The target is a WG repeat-containing protein from Campylobacter concisus, or possibly one domain of it. The site lies mostly on its strands, where hydrophobic side chains mix with charged ones, and includes two arginines in loops.

Target sequence: MLDEYKNELEISKEFDEVNDFSGGWARVKKDGKYYKVNTSGNIIFYYDENENLIEVLDKVIDRSNNTFFLSRLGDKFGLLDENFNVVVKNSIYGKFEVLQRINETTFLIKIAERDIFVDSEGNFR

Starting binder, a nanobody: QVQLQESGGGLVQPGGSLRLSCAASGSISSFDALGWYRQDPGKGRELVALILRSGSTFYAGSVKGRFTISRDNAKNTVYLEMSSLKPEDTAVYYCNAAKFLGRGNSLDFWGQGTQVTVSS

Folding the sequences together gives this model.
Amino acid sequence: MLDEYKNELEISKEFDEVNDFSGGWARVKKDGKYYKVNTSGNIIFYYDENENLIEVLDKVIDRSNNTFFLSRLGDKFGLLDENFNVVVKNSIYGKFEVLQRINETTFLIKIAERDIFVDSEGNFR
Amino acid sequence: QVQLQESGGGLVQPGGSLRLSCAASGSISSFDALGWYRQDPGKGRELVALILRSGSTFYAGSVKGRFTISRDNAKNTVYLEMSSLKPEDTAVYYCNAAKFLGRGNSLDFWGQGTQVTVSS
Repeated sequence: MLDEYKNELEISKEFDEVNDFSGGWARVKKDGKYYKVNTSGNIIFYYDENENLIEVLDKVIDRSNNTFFLSRLGDKFGLLDENFNVVVKNSIYGKFEVLQRINETTFLIKIAERDIFVDSEGNFR
Repeated sequence: QVQLQESGGGLVQPGGSLRLSCAASGSISSFDALGWYRQDPGKGRELVALILRSGSTFYAGSVKGRFTISRDNAKNTVYLEMSSLKPEDTAVYYCNAAKFLGRGNSLDFWGQGTQVTVSS
């Protein structure tokens, strides 16, 4: 609350549209996508095409220094790239670590102490 | 700590076959991933094939169905069997062994590379 004016100015520089803060968060828009941000300007939720709230979790970096965000929808986990594009659907039961992006559609992840390939639909290979 | 030495490269005609070998100076069974990468002059290094400790494999789309990665833990050797070779497969091929350390960190060992040239 003390930094609301300062945070709103900083957030407005990063986003195309910024709604007023209410309840410790604000809805914002960037590049046609909607998000919830907290008062520190961190994105905490992503809205998909159907207005489902997808929780934005840990920032993760793979072994090639690519940046991602782990995401959650209910009990299912997925992955966003650094621009918040969905790169793995929220279809995986269990929190996972990204080890390496293999190509645009395939990732090497660690889940439940197993290293496994997963595609953009969340199918294990 | 571990040294990797590639061999088996050379000059072949289109449609030919080669078997690359990567001999390790120590045990390869403790690595989380073993792989083959290739690089054209002036370009970045491209993943060709990867094999995990579990035996699961991945192949780049451009080589799938033509190349096979395998490992022999008893001989501490990684192989790449290449068939139906094309001129676009011409590159220096590097062997890699990786231990995953968590939080995006890994310990990687690289060989010095072996040249594969496919020309008519």

Numbering is sequential along each chain and follows no antibody scheme. All structures and binding outcomes here come from computation rather than experiment.

At the start, the binder's CDR2 loop rests against target I102, T106, L108 and F117, while its CDR3 loop reaches target residues including R63, L99 and D115.

## Variant 1: D108E

Following D108E in CDR3, how does the binder compare with the starting design?

Result: It is predicted to bind far worse.

Binder D108 forms a salt bridge with target R63, whereas the variant has no reliable pose. Glutamate keeps the charge but adds a carbon, so side-chain length may matter here.

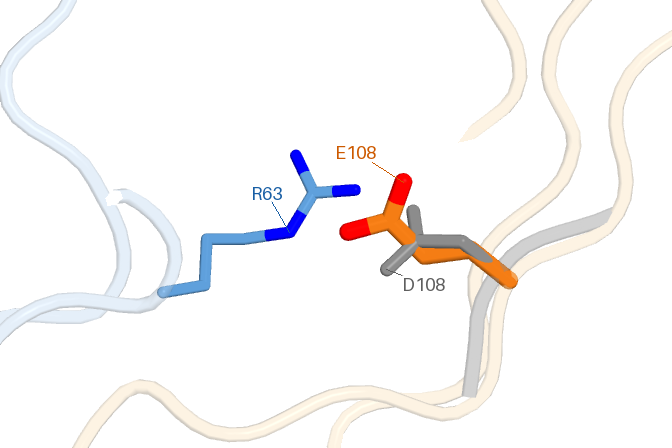
D108E beside target R63, overlaid on the earlier pose, with the old side chain gray, the new one orange and the target blue. Only one of the repeated predictions is pictured each time, with dashes for its possible hydrogen bonds; the discussion ignores those that don't recur across predictions.

## Variant 2: F58E and G102E

What is the predicted effect on binding of F58E in CDR2 with G102E in CDR3?

Result: Positive.

Like the phenylalanine it replaces, binder E58 lies against target I102, T106 and F117, and its negative charge adds a salt bridge to R125. Nearby, binder L52 gains contact with target I116, S56 hydrogen-bonds to the backbone of target R125, and Y59's backbone bonds to target N103.

Binder residue 102 only grazes target E97 before and after. F58E therefore seems the likelier contributor, though neither edit is tested alone. Both carry forward into the running best.

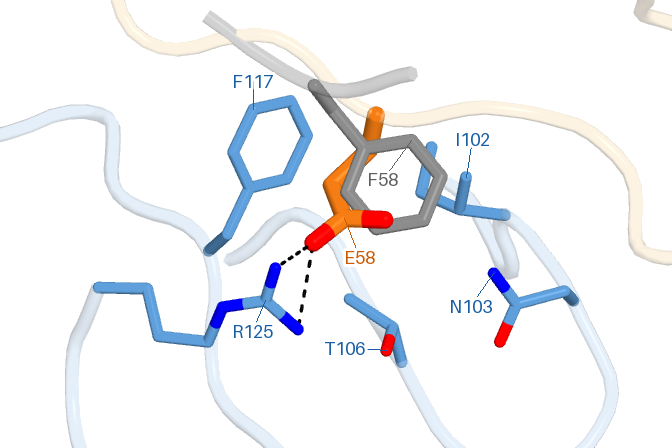
F58E among target I102, N103, T106, F117 and R125.

## Variant 3: L52A and Y59K

True or false: with L52A and Y59K in CDR2, the binder no longer binds as well as the running best?

Result: True, predicted binding is much weaker.

Binder L52 covers target L108, I116 and F117, and Y59's backbone bonds to target N103. The variant cannot be placed with confidence. Alanine probably leaves that hydrophobic patch uncovered, but Y59K may also contribute.

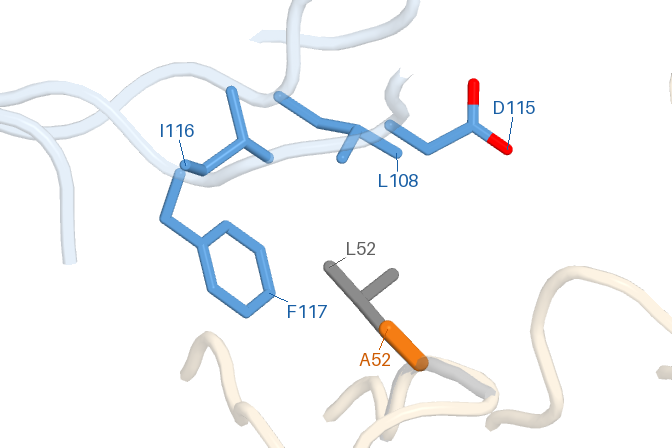
L52A overlaid on the earlier pose, near target L108, D115, I116 and F117.

## Variant 4: E102L and R103K

Do E102L and R103K in CDR3 make this binder stickier?

Result: No, it is predicted to be about equally sticky.

Both original residues only brush target E97. Binder K103 still does, while L102 has no lasting contact, suggesting that these positions contribute little. Binder T57 and E58 gain contacts with target R125 without clear benefit, and neither edit is kept.

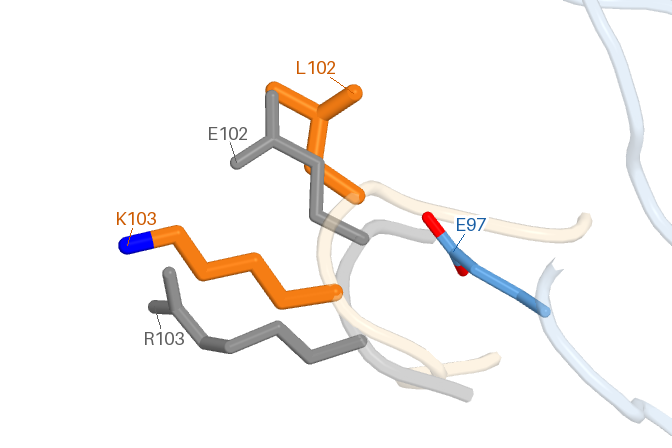
R103K and E102L with target E97.

## Variant 5: S56Y

Following S56Y in CDR2, how does binding compare with the running best?

Result: It is computed to be far worse.

Binder S56 sits against target F117 and hydrogen-bonds to the backbone of target R125. No dependable pose emerges with tyrosine, whose ring may be too bulky for this spot.

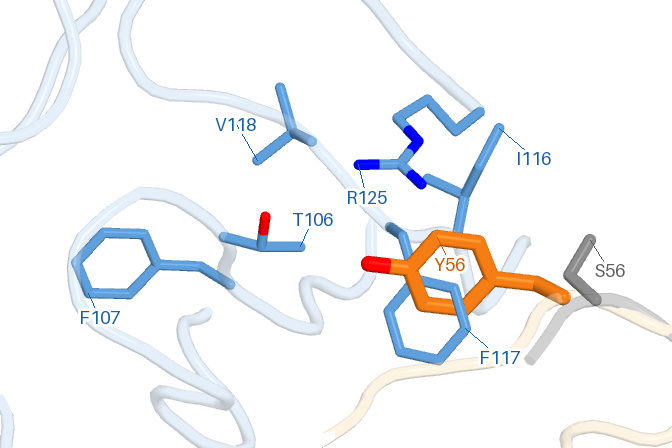
S56Y overlaid on the earlier pose, among target residues including T106, F117 and R125.

## Variant 6: L50V

What is the predicted effect of L50V in CDR2 on binding?

Result: Positive.

Binder L50 touches target F117, while V50 touches both F117 and I102. The shorter, beta-branched side chain may fit this hydrophobic surface more neatly.

Target R125 also gains a hydrogen bond with binder T57's backbone and packing with E58, although variant 4 shows those same gains without improving. L50V joins F58E and G102E in the running best.

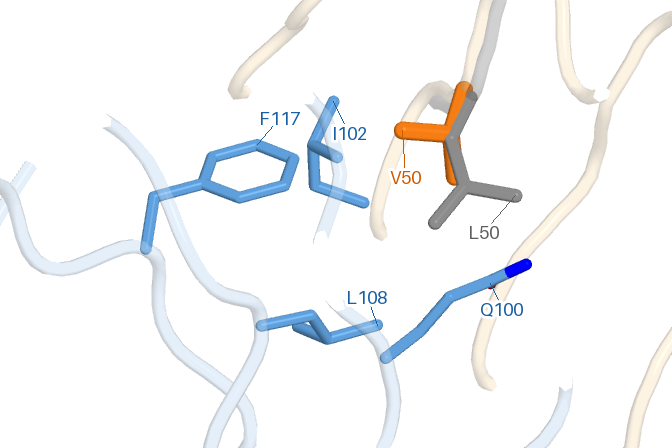
L50V near target Q100, I102, L108 and F117.

## Variant 7: F100S

True or false: F100S in CDR3 leaves the binder less able to bind than the running best?

Result: True, it is expected to bind far less well.

Binder F100 lies against target R63, L99, L108 and D115. Serine instead hydrogen-bonds to R63 and D115, which apparently cannot replace the ring's broad packing. Binder D32 and E58 gain contacts, but V50 loses target I102 and D108 loses its salt bridge to target R63.

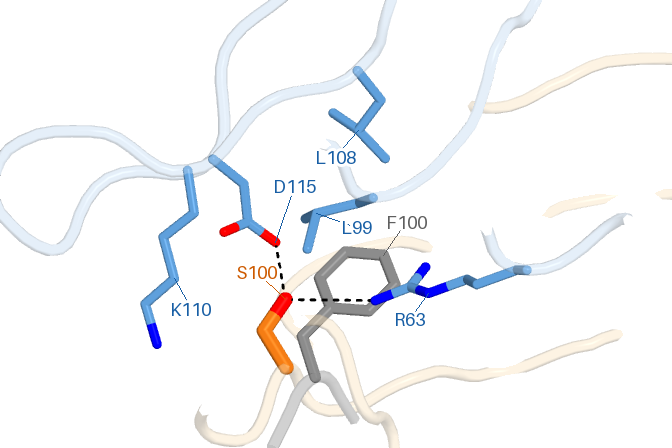
F100S among target R63, L99, L108, K110 and D115.

## Variant 8: F100L and S106D

Do F100L and S106D in CDR3 make the binder stickier?

Result: No, it is modelled as much less sticky.

In the running best, binder F100 and S106 both contact target R63. Here the binder moves: L100 meets target W25, L53 and Y47, while D106 forms a salt bridge with target K36. These new partners suggest that the original fit is disrupted, though either edit could be responsible.

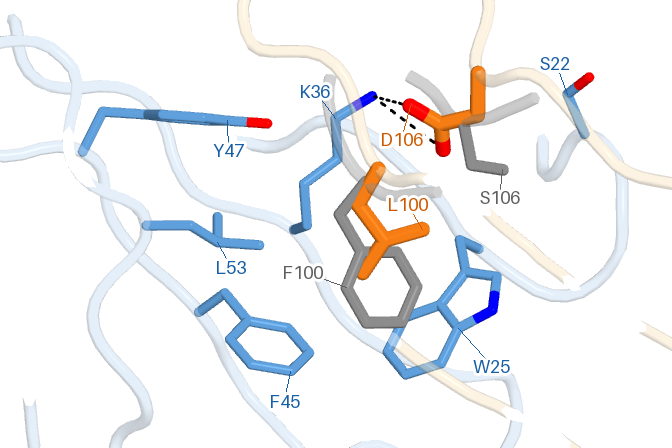
F100L and S106D near target W25, K36, Y47 and L53, with the old binder overlaid on the new pose.

## Variant 9: D32K and D108Y

Following D32K in CDR1 and D108Y in CDR3, how does the binder compare with the running best?

Result: Its predicted binding is far worse.

Binder D32 lies near the similarly charged target D115, so lysine could in principle relieve repulsion. Tyrosine at 108, however, removes the charge that pairs with target R63. The variant has no trustworthy pose, and the effect of D32K alone remains unknown.

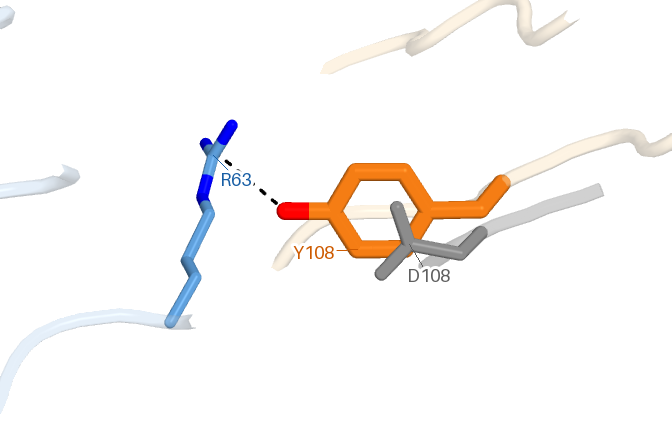
D108Y with target R63.

## Variant 10: R103Y

How is R103Y in CDR3 predicted to affect binding?

Result: Neutral.

Tyrosine, like arginine, only skims target E97, which suggests that positive charge is dispensable here. Binder E58 gains a hydrogen bond to target N103, but the edit is not carried forward.

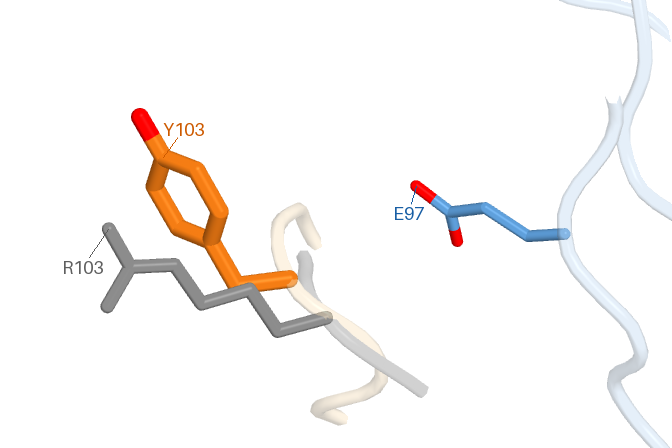
R103Y with target E97.

## Variant 11: N96S

True or false: with N96S in CDR3, the binder falls short of the running best?

Result: True, computed binding drops sharply.

Binder N96 makes only glancing contact with target R63, and serine makes no consistent contact. This hardly explains so large a loss. One possibility is that asparagine supports the loop's shape.

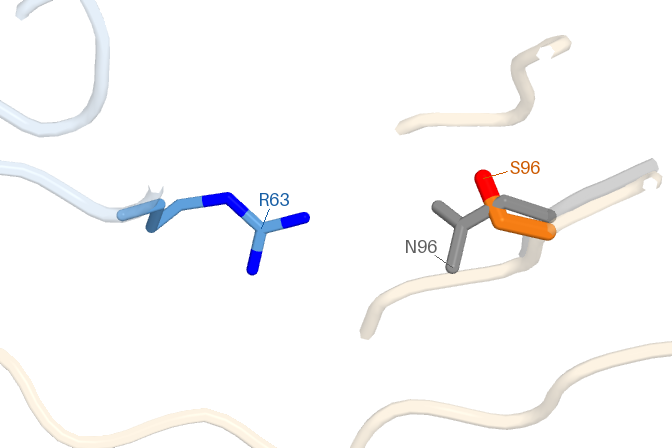
N96S with target R63.

## Variant 12: R103D and D108E

Do R103D and D108E in CDR3 make this binder stickier?

Result: No, it is predicted to be far less sticky.

Binder residue 103 loses its faint contact with target E97. E108 does form a salt bridge with target R63, but the binder sits differently, so keeping the charge pair seems insufficient. Given variant 1, D108E is the likelier cause.

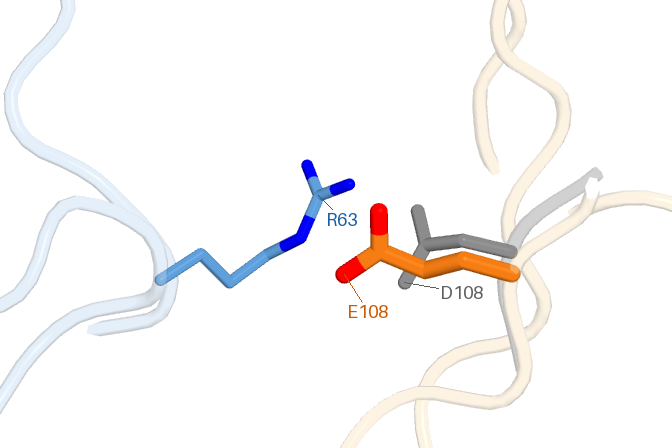
D108E with target R63.

## Variant 13: S106D and D108L

Following S106D and D108L in CDR3, how does binding compare with the running best?

Result: It is expected to be much worse.

Target R63 hydrogen-bonds to binder S106 and pairs with D108. Leucine cannot form that salt bridge, and placing an aspartate at 106 apparently does not compensate. The variant's pose is too uncertain to reveal new contacts.

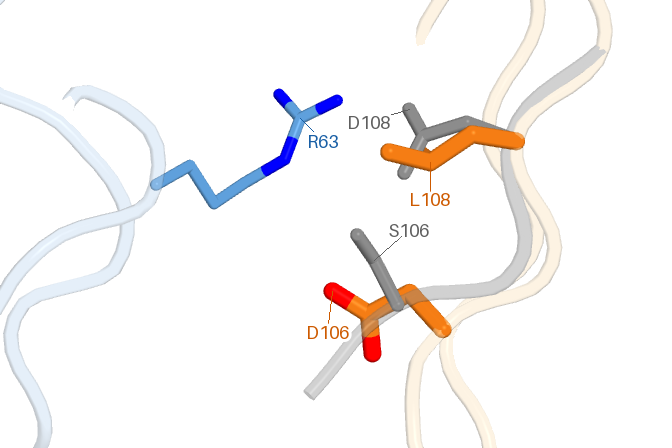
S106D and D108L overlaid on the earlier pose, beside target R63.

## Variant 14: T57W and E58K

What is the predicted effect on binding of T57W and E58K in CDR2?

Result: Strongly negative.

Target R125 bonds to binder T57's backbone and forms a salt bridge with E58. Lysine would put a positive charge beside that arginine, and tryptophan may crowd the loop. Both remain inferences, since the edits come together and yield no reliable pose.

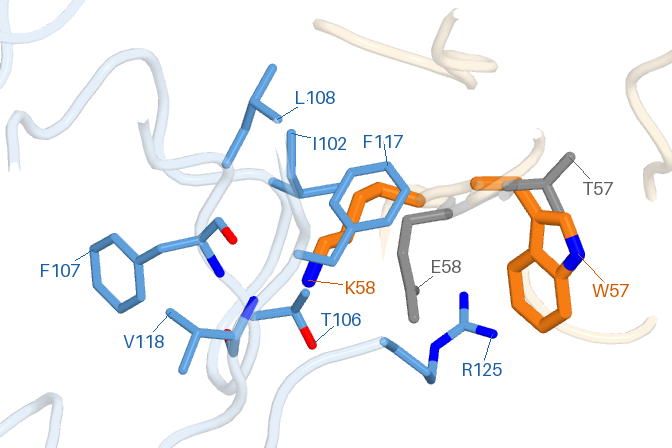
E58K and T57W overlaid on the earlier pose, among target residues including I102, T106, F117 and R125.

## Variant 15: D108H

True or false: with D108H in CDR3, the binder no longer matches the running best?

Result: True, it is predicted to bind far less well.

Histidine is larger than aspartate and mostly neutral, so it probably forfeits the salt bridge to target R63. No convincing bound arrangement emerges.

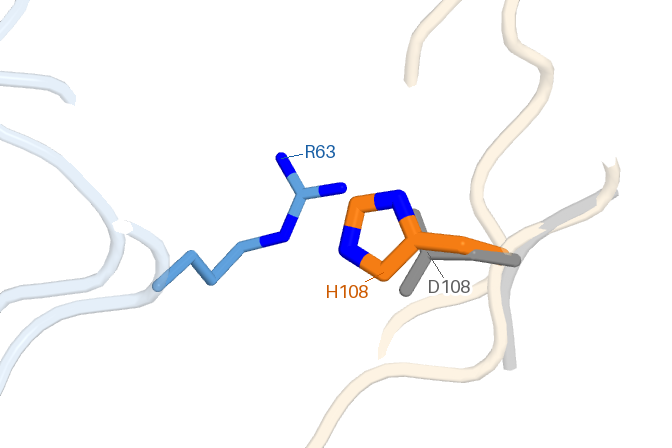
D108H overlaid on the earlier pose, beside target R63.

## What this target wants

The overall best is variant 6, which carries L50V, F58E and G102E. It is predicted to bind far better than the start, with a confidently modelled interface.

Final sequence: QVQLQESGGGLVQPGGSLRLSCAASGSISSFDALGWYRQDPGKGRELVAVILRSGSTEYAGSVKGRFTISRDNAKNTVYLEMSSLKPEDTAVYYCNAAKFLERGNSLDFWGQGTQVTVSS

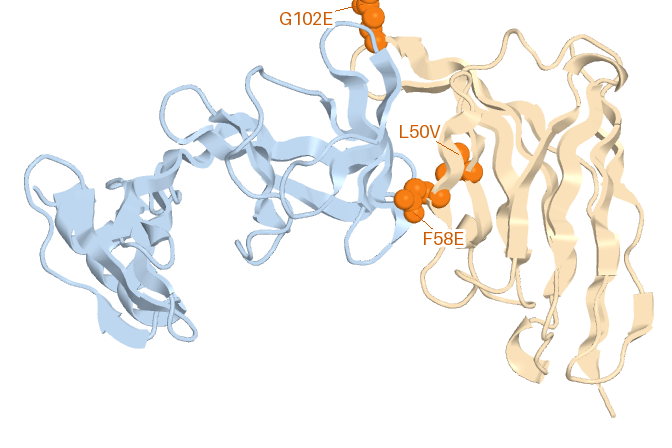
The final complex, with the target pale blue, the binder pale orange and side chains that differ from the start as orange spheres.

In CDR2, the predictions favor hydrophobic cover for target I102, L108, I116 and F117, supplied by a compact valine at binder position 50 and leucine at 52. They also favor a small serine at 56 and glutamate at 58, opposite target R125. The evidence for positions 52 and 58 comes only from paired edits.

In CDR3, they favor an aromatic F100 against target L99 and L108, with binder S106 and D108 engaging target R63. Aspartate looks especially important at 108, where even glutamate fares badly. Binder N96 is worth keeping despite its slight contact, while positions 102 and 103 tolerate some variety.

The predictions argue against adding bulk at binder position 56, shrinking 100 or replacing D108, and, less directly, against shrinking 52, placing an acid at 106 or making 58 positive.